A minibinder against an AsnC family transcriptional regulator

The target was an AsnC family transcriptional regulator from Paracoccaceae, possibly a single domain of it: MRCVFVQFRCQPGQTYEVAEAIYDREVVSELFSTSGDYDLLAKVYIPDGQDVGHYLSDRLFDIPGISRTLTTITFKAF

The starting design was a minibinder of 73 residues: ESFSLTITIEFDGNGRLSSVAANISGSSPDFDPEEVLEELEEFRDGFREQYGDNEEAVEAIEEAVERLRELVS

The two are predicted to dock like this:
Amino acid sequence: MRCVFVQFRCQPGQTYEVAEAIYDREVVSELFSTSGDYDLLAKVYIPDGQDVGHYLSDRLFDIPGISRTLTTITFKAF
Amino acid sequence: ESFSLTITIEFDGNGRLSSVAANISGSSPDFDPEEVLEELEEFRDGFREQYGDNEEAVEAIEEAVERLRELVS
């Protein structure tokens, strides 16, 4: 498994709705509310052999109310 | 100096790629760079398959691959 972090910027007034939808997809291990340029931070474990871009796009990026996302790719946990 | 590799990918509200950044610093990894290189190359291949029309984004990832290859060689 490979760990990545996804930050979500949500449309105004939609953060709870987006967070609920993210959680319901059952692909994130932890989901946090954040301050700054983004509203939510998700920790996602990607199964070995899965392409990170396809995995996230297929499972998360179609949720209505997301205005942008930032994905930080990690390669090794120590 | 510790090695650091960060790849960040931004998508817009339609799920389209808007930017990619690769930041590499340092030269003495605490990890086996051959293992990371394999993972990075798999990522690059999948990324190119899905986003290959975005030459700037692909070039950013290819630069990271080349820099990590230098550590392996």

The site comprised the target strand from S67 to F75 and a nearby helix bearing V52, G53, H54 and S57. The binder's first strand paired with the target strand through backbone hydrogen bonds, while its first helix lay against target V52, H54, I73 and F75. All structures and binding effects described here were computed, not measured. Each variant was made from the working design, the best so far, and compared with it.

The first variant, E10D/Q50K, left computed binding about the same and was not kept. Binder D10 preserved the salt bridge to target R68. Binder Q50 had packed and hydrogen-bonded against target H54, whereas lysine contacted target S57 and formed a salt bridge with D58. The pose shifted, and binder I7 lost its backbone pairing with target I73, so the gains and losses may have cancelled.

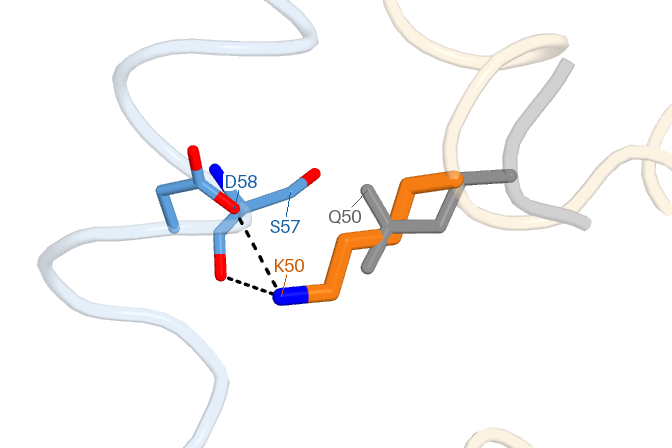
Q50K near target S57 and D58, with the old binder laid onto the new pose; in the close-ups the old side chain is gray, the new one orange and target residues blue. Dashes in these pictures mark polar contacts in a single prediction; a bond that most other predictions lack is treated as absent in the text.

G46R/Q50N, both in the binder's first helix, was predicted to strengthen binding. Glycine had only grazed target D51, but arginine packed against both G49 and D51. The shorter amide of binder N50 still hydrogen-bonded to target H54 and also packed on D51. A long, positive side chain plausibly suited this acidic spot, although the two substitutions were not tested apart. The variant became the working design.

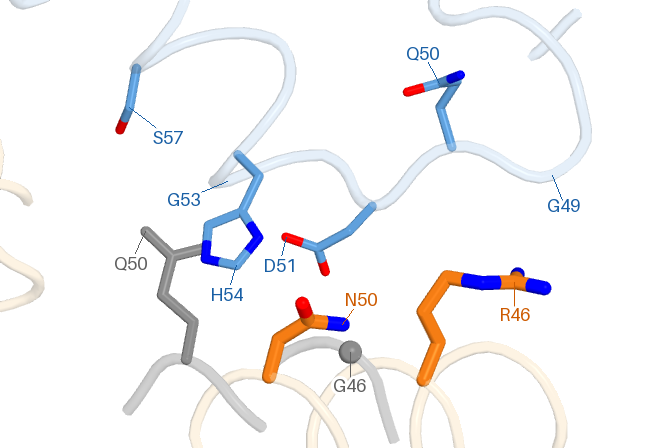
Q50N and G46R with target G49, Q50, D51, G53, H54 and S57.

With E1G/I9L, predicted affinity rose sharply, and both substitutions were carried forward. Binder position 1 had no steady target contact before or after. In the first strand, leucine kept isoleucine's backbone hydrogen bond to target T71 and its packing on I73. The changes lay elsewhere: binder E39 and F47 gained backbone hydrogen bonds with target R2 and D51, respectively, and binder R46 reached target Q50, while binder N50 lost its hydrogen bond to H54. Leucine's different branching may have let the helix settle, but its effect could not be separated from that of E1G.

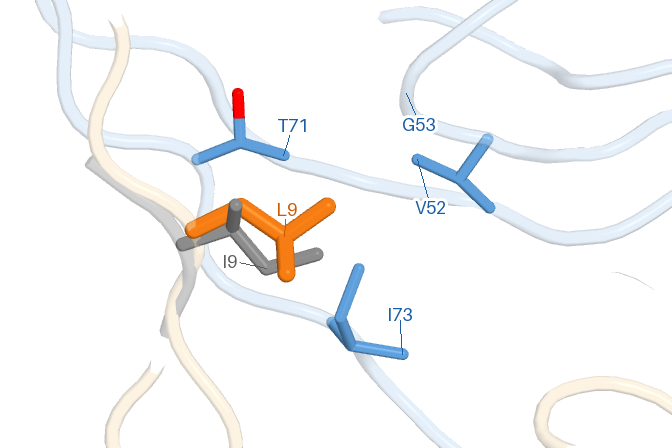
I9L with target V52, G53, T71 and I73.

S18L, in the binder's second strand, made no appreciable difference to computed binding. Serine had made no steady contact, and leucine packed on target R68. An added touch against a flexible, charged side chain apparently counted for little, and the serine was retained.

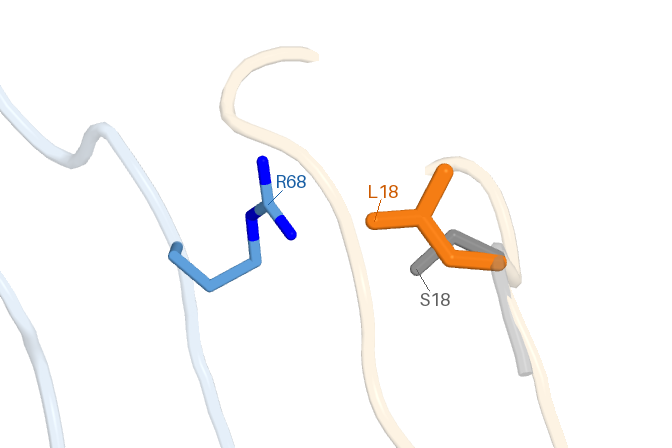
S18L beside target R68.

Y51R was predicted to weaken binding greatly. In the working design, this tyrosine of the first helix packed on target D51 and G53 and hydrogen-bonded to the backbone of H54. Arginine exchanged all of that for a salt bridge with D51. Glycine leaves a helix backbone exposed to a flat ring, and a charge pair probably could not replace that close fit. Tyrosine stayed.

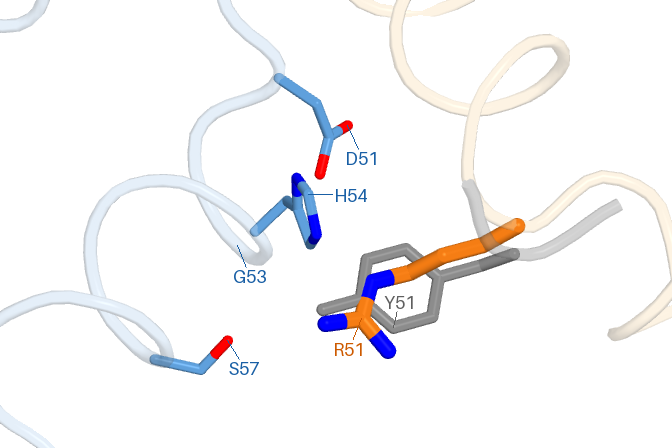
Y51R with target D51, G53, H54 and S57.

Predicted affinity held level with F3L, which was set aside. Near the start of the binder's first strand, neither the aromatic ring nor the smaller leucine made steady contact with the target.

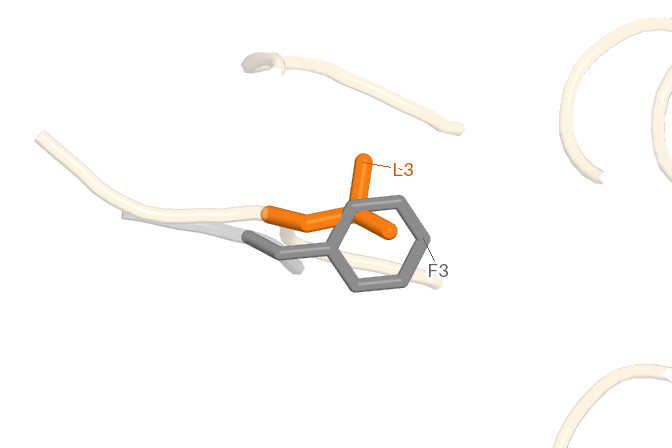
F3L, with no target residue close enough to be drawn.

I61V also had a neutral predicted effect and was not adopted. It removed a methyl group from the binder's second helix, where neither residue engaged the target.

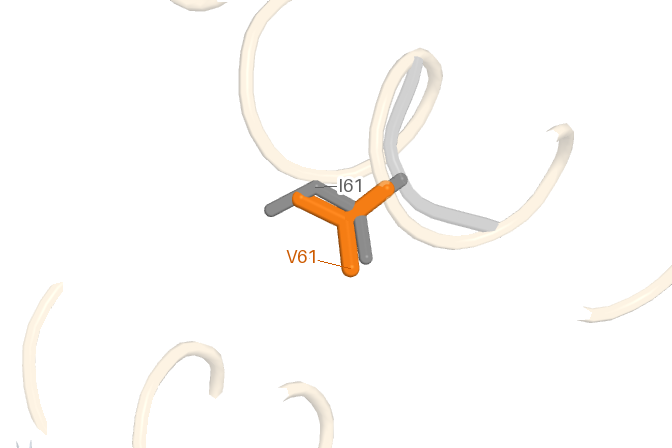
The I61V substitution, too far from the target for any of its residues to appear.

The N54H variant was, by the model, about as likely to bind as the working design, which stood. This binder loop position offered the target no lasting contact through either an amide or an imidazole.

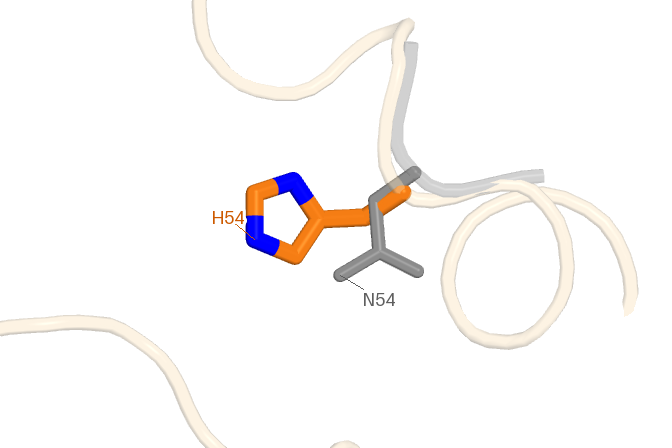
N54H in the binder, with no target residue in range.

E70R left computed binding essentially unchanged and was dropped. It reversed a charge on the binder's second helix, but neither side chain had a steady partner on the target.

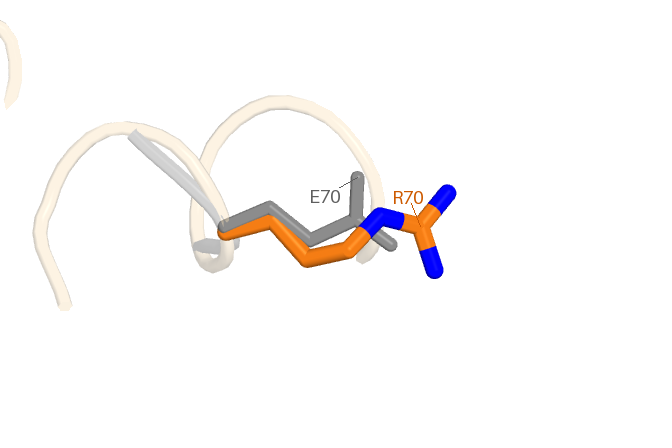
E70R, shown without target residues because none lies close enough.

With F47Y, computed binding went down steeply. Binder F47, in the first helix, had a backbone hydrogen bond to target D51, whereas tyrosine held no steady contact. Binder E39, F43 and R46 also lost contacts with target R2, V52 and Q50, respectively. Since an added hydroxyl disturbed so much of the helix, the phenyl ring may have occupied a snug, nonpolar space that helped position it. The substitution was rejected.

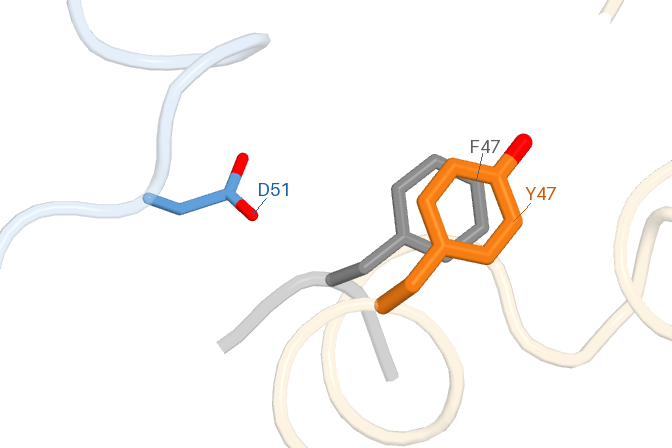
F47Y near target D51.

The pair F3L/E63A did not noticeably move predicted affinity and was not taken up. Binder position 3 again stayed clear of the target, and position 63, in the second helix, had no steady contact with or without its acidic group.

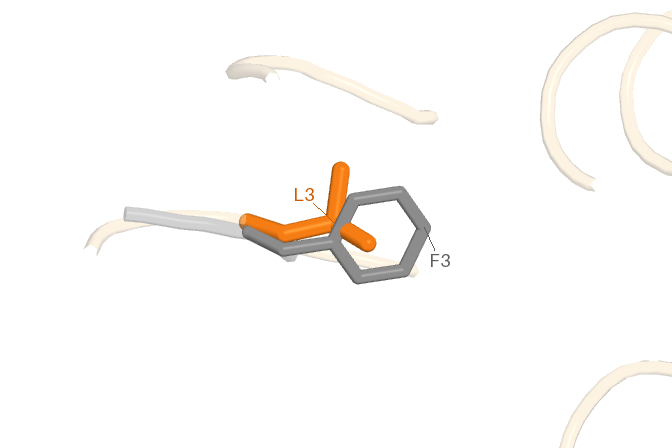
F3L from the F3L/E63A variant, with no target residue near enough to show.

For F3L/S4E, the predicted effect was likewise negligible, and the working design remained. Although both positions belonged to the binder's pairing strand, neither held on to the target, and the new negative charge found no partner there.

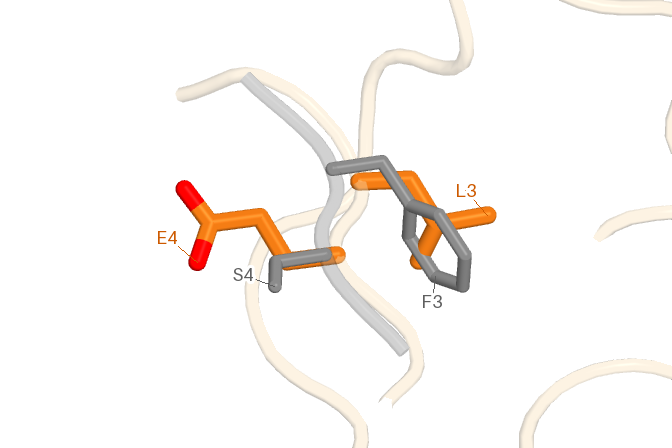
F3L and S4E, with no target residue within drawing distance.

L9F/E39K was far less likely to bind, by the model, and was discarded. Binder L9 had bonded to the backbone of target T71 and packed on I73, while binder E39 had contacted target R2 and F75. The variant could not be placed reliably on the target, so its contacts were unknown. Phenylalanine may have crowded a space suited to leucine, or lysine may have been repelled by R2; either or both could have been responsible.

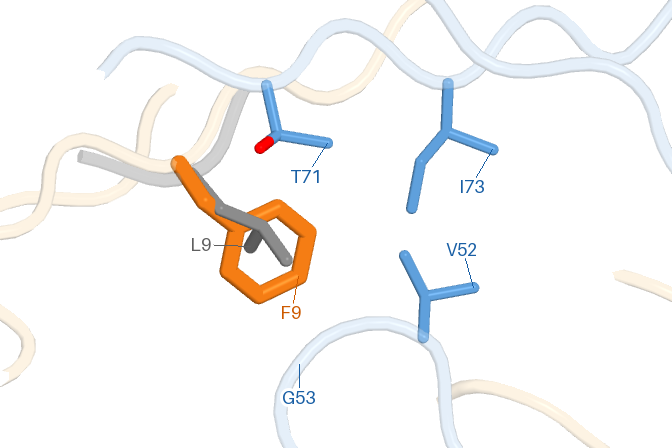
L9F with target V52, G53, T71 and I73.

Predicted affinity fell heavily with L9E/R46A, which was not kept. Here too, no trustworthy binding arrangement emerged. Glutamate put a charge where binder L9 had met the nonpolar target I73, and alanine removed the reach that had let binder R46 pack on target G49, Q50 and D51. Burying a charge and losing packing are both usually costly, but their shares could not be told apart.

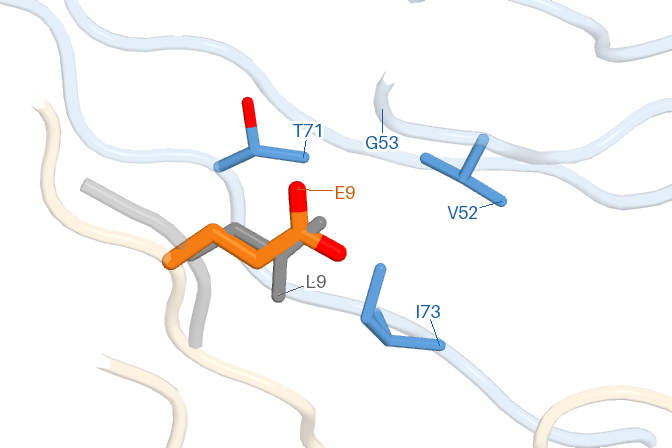
L9E with target V52, G53, T71 and I73, the variant laid onto the earlier design's pose.

F47L had a strongly negative predicted effect. Like tyrosine, leucine lost the backbone hydrogen bond to target D51, along with the same contacts of binder E39, F43 and R46. A new hydrogen bond from binder N50 to target D51 did not compensate. Because a smaller nonpolar residue and a larger, more polar one fared alike, the position seemed to need the particular shape of phenylalanine, which was retained.

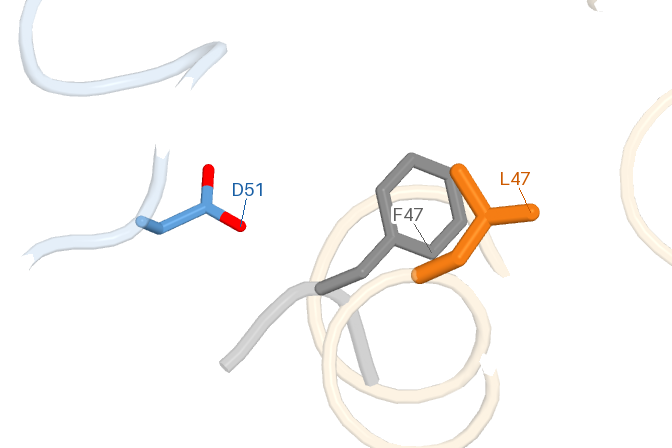
F47L near target D51.

Computed binding went up with T8F. In the binder's first strand, threonine had packed on target L70 and T72, and phenylalanine met the same residues with a broader nonpolar face. Binder L5 gained a backbone hydrogen bond with target F75, extending the strand pairing, and binder F11 and F43 added packing on target S57 and F75, respectively. Binder V36 lost its touch on F75, and E39 its backbone hydrogen bond with R2. Fuller coverage of L70 and T72 may have steadied the paired strands, and the substitution was kept.

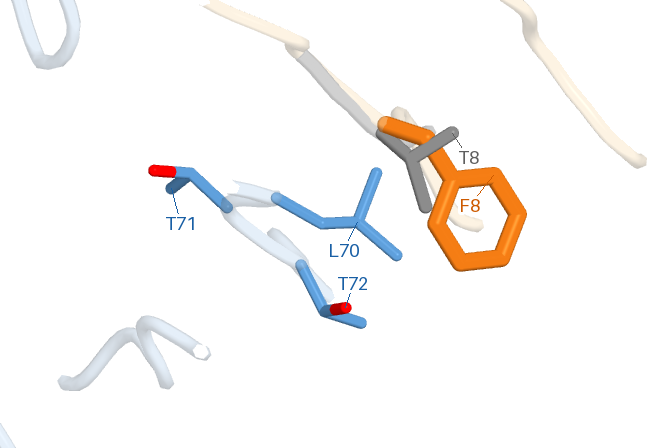
T8F with target L70, T71 and T72.

That variant, carrying E1G/T8F/I9L/G46R/Q50N, was the best overall. It had a confidently modelled interface and was predicted to bind far more strongly than the starting design. Its sequence was: GSFSLTIFLEFDGNGRLSSVAANISGSSPDFDPEEVLEELEEFRDRFRENYGDNEEAVEAIEEAVERLRELVS

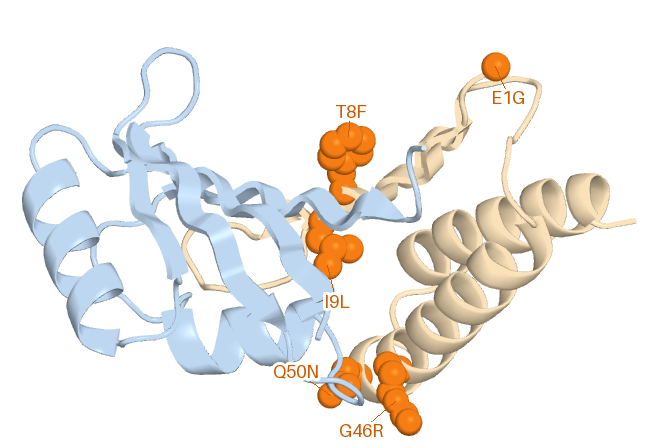
The final complex, with the target pale blue, the binder pale orange and the side chains that differ from the start as orange spheres.

The predictions favored a binder that paired along the target's strand, with binder L5, I7, L9, F11 and G13 making backbone hydrogen bonds to target F75, I73, T71, T69 and S67, respectively. Nonpolar side chains completed this seam: binder L5, I7, L9, L40 and F43 around target I73 and F75, F11 against target G53, S57 and F61, and an aromatic ring at position 8 over target L70 and T72. Binder position 9 did best with leucine, though always judged alongside another substitution.

On the binder's first helix, the predictions favored phenylalanine at 47 and tyrosine at 51, the latter lying over target D51 and G53. The best design also had arginine at 46 against target G49 and D51, asparagine at 50 against target H54, and glutamate at 39 in a salt bridge with target R2. The clearest changes to avoid were tyrosine or leucine at binder position 47 and arginine at 51. A bulky or charged residue at 9, lysine at 39 and alanine at 46 were suspect, but appeared only in pairs. Substitutions at binder positions 3, 4, 18, 54, 61, 63 and 70 offered no clear predicted gain.